# Mutating an antibody Fv against DhaL

The target is the dihydroxyacetone kinase subunit DhaL from a Sebaldella species.

Target sequence: MNEINETFLELLEKISDAIIENESMLTELDRKIGDSDHGINMKRGFEAVKKEIDTYKDIPISDILTKCAMTLITNVGGASGPLYGTAFMKAGMELKGKSNEEVLQNEVLYEAFSAAVKGVKDRGKAEIGDKTMIDVLEPVMEEFGKFQNCKDKRQIMEHLEEVGREKLEYTKMIAAKKGRASYLGERSIGTEDPGACSSYIILKTIKDNLK

Starting Fv, numbered sequentially along each chain: VH: EVKLEESGGGLVQPGGSMKLSCAASGFDIDFDEVDWVRQSPEKGLEWVAEINEFDNNTAIHYAESVKGRFTVSRDDSKSSVYLQMNSLRAEDTGIYYCSGEQQDYWGQGTLVTVSA VL: QVVLTQSPGIMSASPGEKVTITCSASSSVHSVYWFQQKPGTSPKLWIYSTGHWLSGVPARFRGSGSGTSYSLTISRMEAEDAATYYCQQKDGHIATFGGGTKLEIK

This is the structural model for those sequences.
């Protein structure tokens, strides 16, 4: 097994654990404005991913991502299943044919992340300000685009995590225009968006486990 | 306006087969997630199956009572979802609805009667 | 598998009466949904996620509950509220419904 592949699988396991650990908090956010199940659904999906990690040890990172996508859409449920499944699928498809060493390049990672964000926007039909996971993902992707010449990945990720946290907090101040929460209108103000929060947890986990 | 319309119901003998269709019409049709739900006087509403499609991939889930006998499929070029029902039993009798977007909206239903 | 038991199966109410319909779950669930169905029509989502109502649902309708015990309340019965009401819970992709409560106007 390649060292880069092994490091990626360790990161995937850490992401899975972070989502599972935050089940109750994500579900509580969702109880206030949504279906009361975001954390439960995400936990189910990432538990299934964890059970499959050992089968990923000898396949390309692109295939790992597309297999994760299928596992998530099959197990997560709710609106989050298709959205996270699309994100992982689009990122994986963008990395098809790339070597593990190429996958570490900032330009390649940016293109994969951009494909994921575009896929989620297209599937969810959301824009900045609609109170969705896009309110975290798109600003973070745009900031990453500005740092393509920076070689210090830790500095990049610390900045991206700060942007993600600020944009997550911003979702608290706006009314939902998409999903179940839009039925509440202004009553959705005051709670962070659950999907934005789960996206931020993933971002923070990547920052905290960068090598 | 988004409309869902079921068709293909009718009378069928026990052990027989039947194929139902769910067609969507209207602007900006989103068929990414479709559910089949049936209704009978004895059991009320009963979820039957879900089909979810993304990026040329499909995830399908079935109620235990129909697993192995029913098959869901879709044809995106016709904005349609299908329910193939095999080895039909009397307890499969009911009105069959297709519903979209987490059961937020429903078709008018099509009646399936399984009787000798 | 979670079983939802609705009570009562059938009830009648006079105009202006308060109506309460219950939905009991065989094990703890995180929320329930309520559907309204009138004769000859398909079900309509009425209350989502326990207490969140959709636009167009009259303010006299309220959902509440937690754990294994949920209810739908109409504060003042009106003739148009006569219908069958179903509760539902979801476990990821799998949904289960209660047996329904037929609400009639006196």
């Amino acid at each position: 097994m390649n060292e880069i592949n092994e490091t990626f699988l360790e990161l995937l396991e850490k992401i899975s654990d972070a989502i599972i650990e935050n089940e109750s908090m994500l579900t509580e956010l969702d109880r206030k404005i949504g279906d009361s199940d975001h954390g439960i659904n995400m936990k189910r999906g990432f538990e299934a991913v964890k059970k499959e990690i050992d089968t990923y040890k000898d396949i390309p990172i692109s295939d790992i991502l597309t297999k994760c996508a299928m596992t998530l859409i099959t197990n997560v449920g709710g609106a989050s299943g298709p959205l996270y499944g699309t994100a992982f699928m689009k990122a994986g498809m963008e990395l098809k044919g790339k070597s593990n060493e190429e996958v570490l390049q900032n330009e390649v990672l940016y293109e994969a992340f951009s494909a994921a964000v575009k896929g989620v926007k297209d599937r969810g039909k959301a824009e900045i300000g609609d109170k969705t996971m896009i309110d975290v993902l798109e600003p973070v992707m745009e900031e990453f685009g500005k740092f393509q010449n920076c070689k210090d990945k830790r500095q990049i990720m610390e900045h991206l995590e700060e942007v993600g946290r600020e944009k997550l907090e911003y979702t608290k101040m706006i009314a939902a225009k998409k999903g179940r929460a839009s039925y509440l209108g202004e009553r959705s103000i005051g709670t962070e968006d659950p999907g934005a929060c789960s996206s931020y947890i993933i971002l923070k986990t990547i920052k905290d486990n960068l090598k | 306006e988004v409309k869902l319309e079921e068709s293909g119901g009718g009378l069928v003998q026990p052990g027989g087969s039947m194929k139902l269709s769910c067609a969507a019409s209207g602007f900006d049709i989103d068929f990414d997630e479709v559910d089949w739900v049936r209704q009978s006087p004895e059991k009320g509403l009963e979820w039957v199956a879900e089909i979810n499609e993304f990026d040329n991939n499909t995830a399908i889930h079935y109620a235990e009572s129909v697993k192995g006998r029913f098959t869901v499929s879709r044809d995106d070029s016709k904005s349609s979802v299908y329910l193939q029902m095999n080895s039909l039993r009397a307890e499969d009798t009911g009105i069959y609805y297709c519903s979209g977007e987490q059961q937020d909206y429903w078709g008018q239903g099509t009646l399936v009667t399984v009787s000798a | 598998q979670v079983v939802l038991t609705q009570s009562p199966g059938i009830m009648s109410a006079s105009p202006g009466e308060k109506v309460t319909i219950t939905c009991s779950a065989s094990s703890s669930v995180h929320s329930v949904y309520w559907f309204q169905q009138k004769p000859g029509t398909s079900p309509k989502l009425w209350i989502y996620s326990t207490g969140h109502w959709l636009s167009g649902v009259p303010a006299r309708f309220r959902g509440s509950g937690s754990g294994t015990s949920y209810s739908l309340t109409i504060s003042r019965m009106e003739a148009e509220d006569a219908a069958t009401y179903y509760c539902q819970q979801k476990d990821g992709h799998i949904a289960t419904f209660g047996g329904g409560t037929k609400l009639e106007i006196k």

All structures and binding outcomes here are computed predictions, not measurements.

## 1. Heavy-chain D55R and light-chain G92S

With D55R and G92S, predicted binding falls far below that of the incumbent, the starting design. Heavy-chain Asp55 forms a salt bridge with target Lys90, while light-chain Gly92 only grazes target Asn41, Arg44, Val76 and Gly77. The variant cannot be placed reliably. Arginine facing lysine could be repulsive, but neither mutation is isolated.

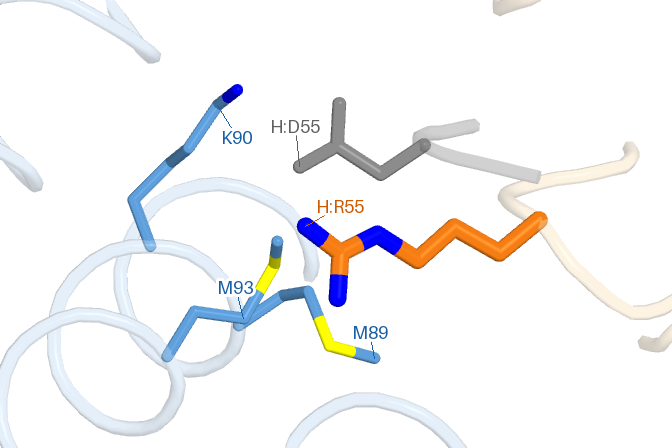
Heavy-chain D55R, overlaid on the earlier pose near target Met89, Lys90 and Met93, with the old side chain gray, the new orange and the target blue. Throughout, dashed lines are the polar contacts of just the one model drawn; the description keeps to bonds found in a majority of the models.

## 2. Heavy-chain Q102L

The Q102L variant is predicted to bind worse and is dropped. Heavy-chain Gln102 lightly brushes target Gly78, Ala79 and Arg180. Leucine yields no trustworthy pose, so a preference for polarity here is only a guess.

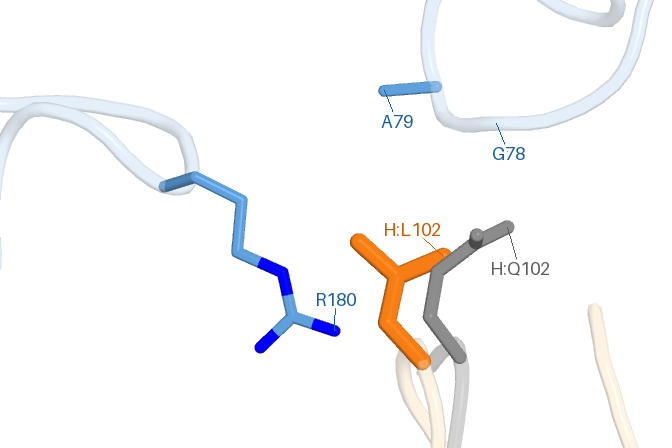
Heavy-chain Q102L near target Gly78, Ala79 and Arg180.

## 3. Heavy-chain F31L

Carrying F31L, the binder outperforms the incumbent in predicted binding and replaces it. Neither phenylalanine nor leucine at this CDR-H1 position touches the target consistently, so contacts do not explain the gain.

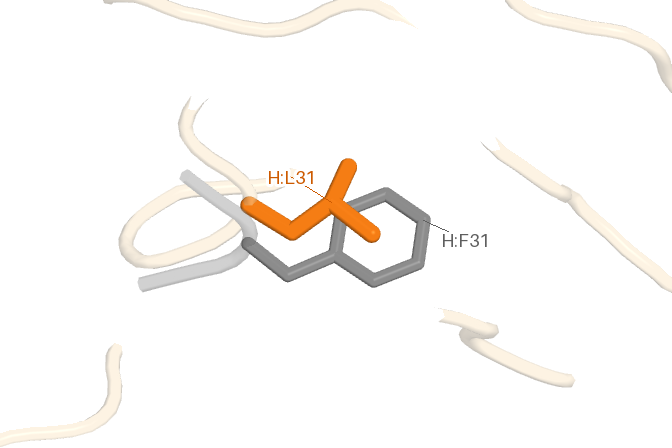
Heavy-chain F31L, with no target residue close enough to draw.

## 4. Heavy-chain D32T and light-chain L54I

If D32T and L54I are made, binding is expected to be far poorer. Heavy-chain Asp32 forms a salt bridge with target Arg123, and light-chain Leu54 rests against target Tyr183. The variant's pose is uncertain. Losing the charge seems more disruptive than swapping hydrophobic isomers, but this pair cannot show that.

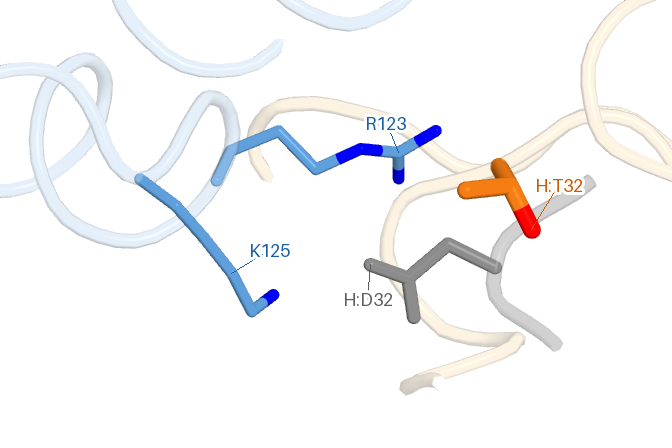
Heavy-chain D32T, overlaid on the earlier pose near target Arg123 and Lys125.

## 5. Light-chain S49H

For S49H, predicted affinity is far lower than the incumbent's. Light-chain Ser49 fits against target Asp35 and hydrogen-bonds to Ser36 and the Gly34 backbone. Histidine gives no dependable pose, perhaps because its ring cannot fit where a small hydroxyl meets this loop.

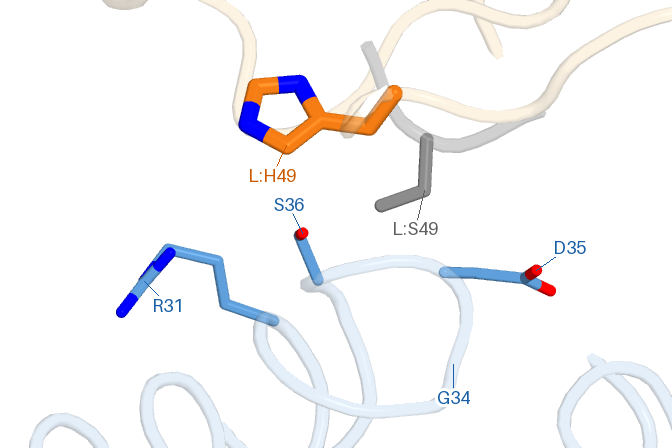
Light-chain S49H near target Arg31, Gly34, Asp35 and Ser36.

## 6. Heavy-chain D55E and light-chain S49Y

The predicted effect of D55E with S49Y is strongly negative. Heavy-chain Asp55 touches target Met89 and pairs with Lys90, while light-chain Ser49 holds the target's Gly34–Ser36 loop. No convincing pose emerges. Another ring at position 49 fits the crowding explanation, although the longer acid at 55 may also contribute.

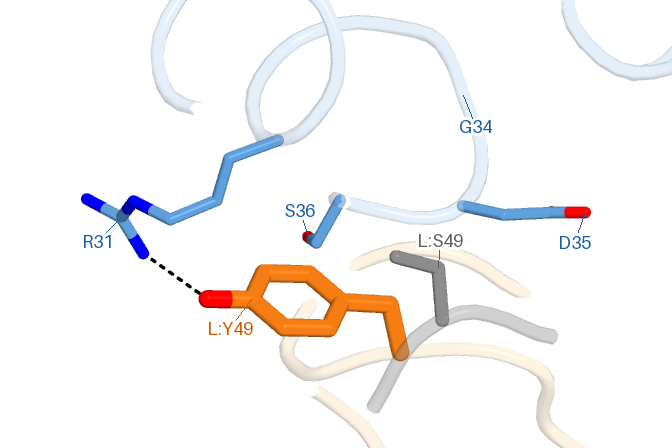
Light-chain S49Y near target Arg31, Gly34, Asp35 and Ser36.

## 7. Heavy-chain E53Q and F54V

With E53Q and F54V, the variant ranks higher in predicted binding and becomes the incumbent. Heavy-chain Gln53 keeps glutamate's backbone hydrogen bond to target Arg123. Heavy-chain Phe54 lies against target Met70, Ile73, Gly85 and Met89, whereas Val54 meets Ile73, Pro82 and Thr86. Light-chain His93 loses its bond to the target's Gly77 backbone. The compact valine may sit more comfortably, but the credit belongs to the pair.

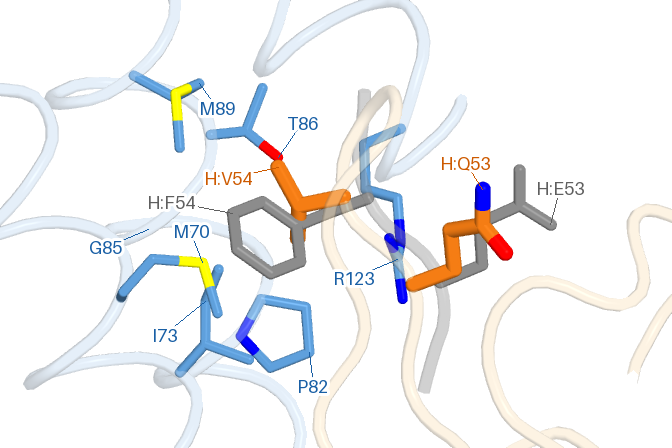
Heavy-chain E53Q and F54V near target Met70, Ile73, Pro82, Thr86, Met89 and Arg123.

## 8. Heavy-chain N52R

The N52R variant is modelled as a weaker binder and is discarded. Heavy-chain Asn52 hydrogen-bonds to target Arg123; arginine instead reaches the backbone of Ile73 and Val76 and presses on Gly77. Light-chain His93 loses its Ile73 bond and Gly77 packing, suggesting that the long side chain competes with it.

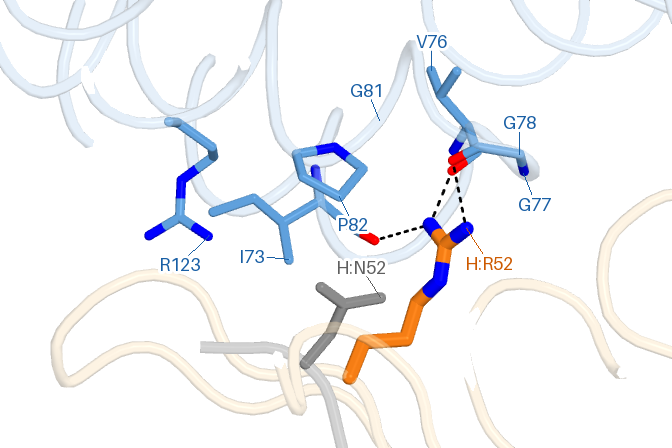
Heavy-chain N52R near target Ile73, Val76, Gly77 and Arg123.

## 9. Light-chain S31K

Carrying S31K, the binder roughly matches the incumbent in predicted binding and is not kept. Light-chain Ser31 hydrogen-bonds to the target's Asp35 backbone. Lysine trades that for packing on Asp35 and Ser36 and a salt bridge to Asp37. Light-chain Lys90 also no longer sits near the like-charged target Arg180. The gains and the lost bond apparently cancel.

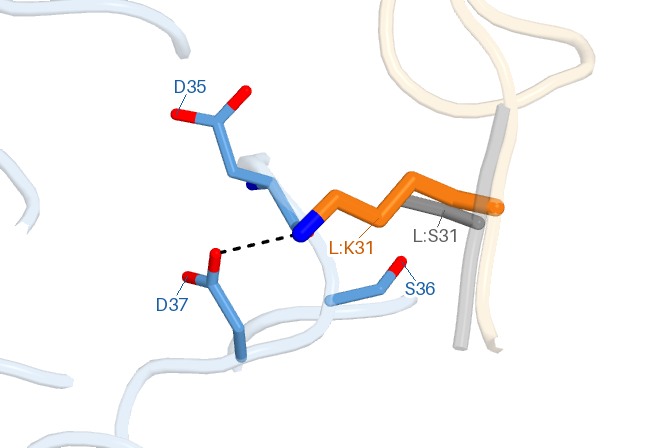
Light-chain S31K near target Asp35, Ser36 and Asp37.

## 10. Light-chain Y48R

If Y48R is made, predicted binding is poorer. Light-chain Tyr48, a framework residue, hydrogen-bonds to the backbone of target Ile33 and Arg180 and nestles against Gly34, Arg180, Tyr183 and Leu184. Arginine bonds to the Gly34 and Arg180 backbone and pairs with Asp35, but abandons Tyr183 and Leu184 and brings positive charge beside Arg180.

Light-chain Ser49 also loses its Gly34 bond and Asp35 packing, and heavy-chain Asn52 its Arg123 bond. The new salt bridge seemingly cannot repay these costs.

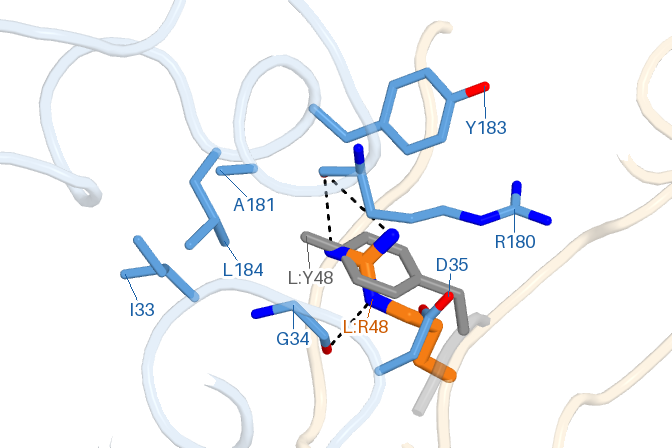
Light-chain Y48R near target Gly34, Asp35, Arg180, Tyr183 and Leu184.

## 11. Heavy-chain N57F

For N57F, predicted affinity is far higher, making this the incumbent. Heavy-chain Asn57 touches target Met70, while phenylalanine covers both Met70 and Ile73. A nonpolar ring plausibly suits this hydrophobic helix surface better than an amide.

Heavy-chain Ala59 gains contact with target Thr74, and light-chain His93 recovers its Gly77 backbone bond. Heavy-chain Asn52 loses its Arg123 bond, which therefore looks dispensable.

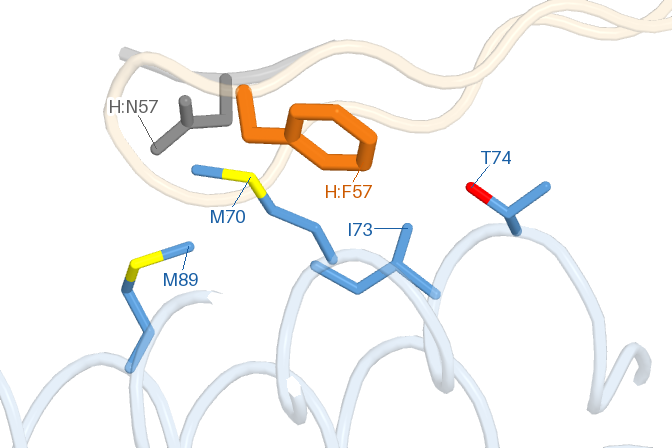
Heavy-chain N57F near target Met70, Ile73, Thr74 and Met89.

## 12. Light-chain H52K

The predicted effect of H52K is about neutral, so the incumbent stays. Light-chain His52 hydrogen-bonds to the backbone of target Arg31 and Lys32 and touches Leu184. Lysine keeps the Arg31 bond and Leu184 contact, while packing against Lys32 and Ile33 seems to offset the lost bond.

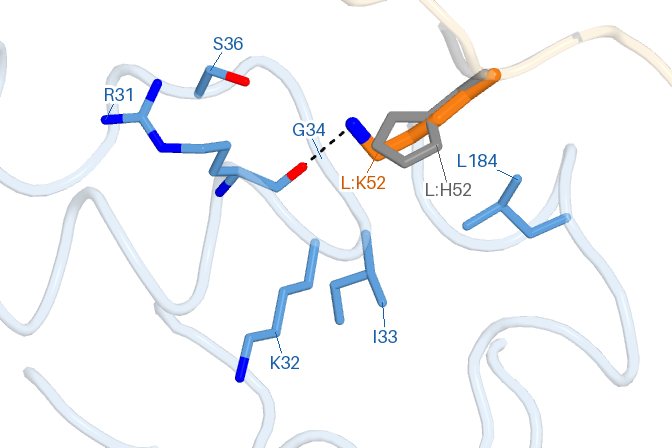
Light-chain H52K near target Arg31, Lys32, Ile33 and Leu184.

## 13. Light-chain H52K and D91Y

With H52K and D91Y, predicted binding ranks alongside the incumbent's, and neither mutation is kept. Light-chain Lys52 behaves as before. Light-chain Asp91's salt bridge with target Arg44 gives way to tyrosine packing on that arginine, apparently an adequate substitute. Heavy-chain Ala59 loses contact with target Ile73 and Thr74 without evident cost.

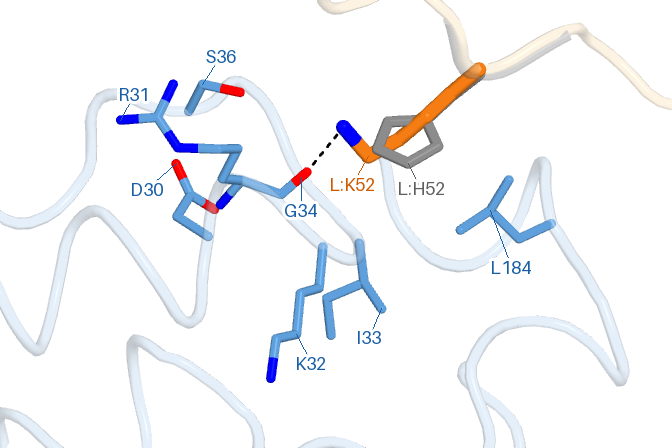
Light-chain H52K in the double mutant, near target Arg31, Lys32, Ile33 and Leu184.

## 14. Light-chain L54I

The L54I variant brings no clear predicted gain or loss and is set aside. Like leucine, light-chain Ile54 leans on target Tyr183, though heavy-chain Ala59 again leaves target Ile73 and Thr74. This tolerance points to D32T as the likelier problem in variant 4, although the incumbent has since changed.

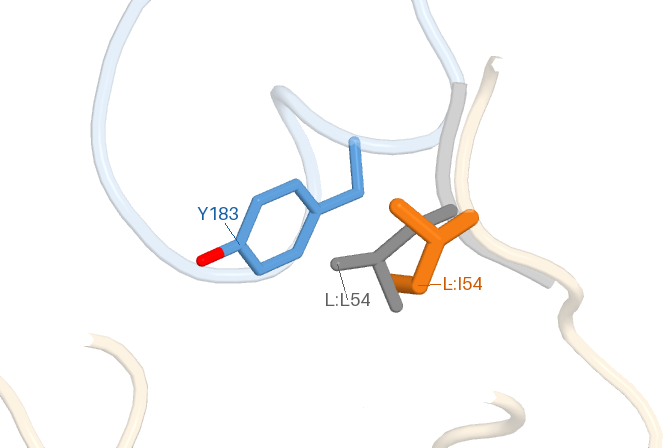
Light-chain L54I beside target Tyr183.

## The resulting design

The best design is variant 11, carrying heavy-chain F31L, E53Q, F54V and N57F. It has a confidently modelled interface and is predicted to bind far better than the start.

Final sequence: VH: EVKLEESGGGLVQPGGSMKLSCAASGFDIDLDEVDWVRQSPEKGLEWVAEINQVDNFTAIHYAESVKGRFTVSRDDSKSSVYLQMNSLRAEDTGIYYCSGEQQDYWGQGTLVTVSA VL: QVVLTQSPGIMSASPGEKVTITCSASSSVHSVYWFQQKPGTSPKLWIYSTGHWLSGVPARFRGSGSGTSYSLTISRMEAEDAATYYCQQKDGHIATFGGGTKLEIK

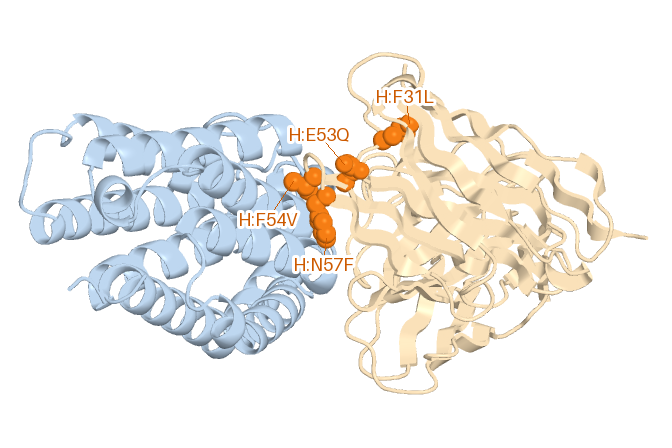
The final complex, with the target pale blue, the binder pale orange and the mutated side chains as orange spheres.

## What DhaL wants from a binder

The predictions favor hydrophobic cover around target Met70 and Ile73, above all from heavy-chain Phe57, with Val54 nearby (tested only alongside Gln53). They also favor heavy-chain Leu31, for reasons contacts do not reveal. Heavy-chain acids Asp32, Asp55 and Asp104 meet target Arg123, Lys90 and Arg180 respectively and seem worth keeping, though none was mutated alone.

On the light chain, the predictions favor small, polar Ser49 against the target's Gly34–Ser36 loop and aromatic Tyr48 against Tyr183 and Leu184. Light-chain positions 31, 52, 54 and 91 tolerate the replacements tried. The choices to avoid are rings at light-chain 49, leucine at heavy-chain 102, and arginine at light-chain 48 or heavy-chain 52, where new polar contacts come at the expense of existing ones.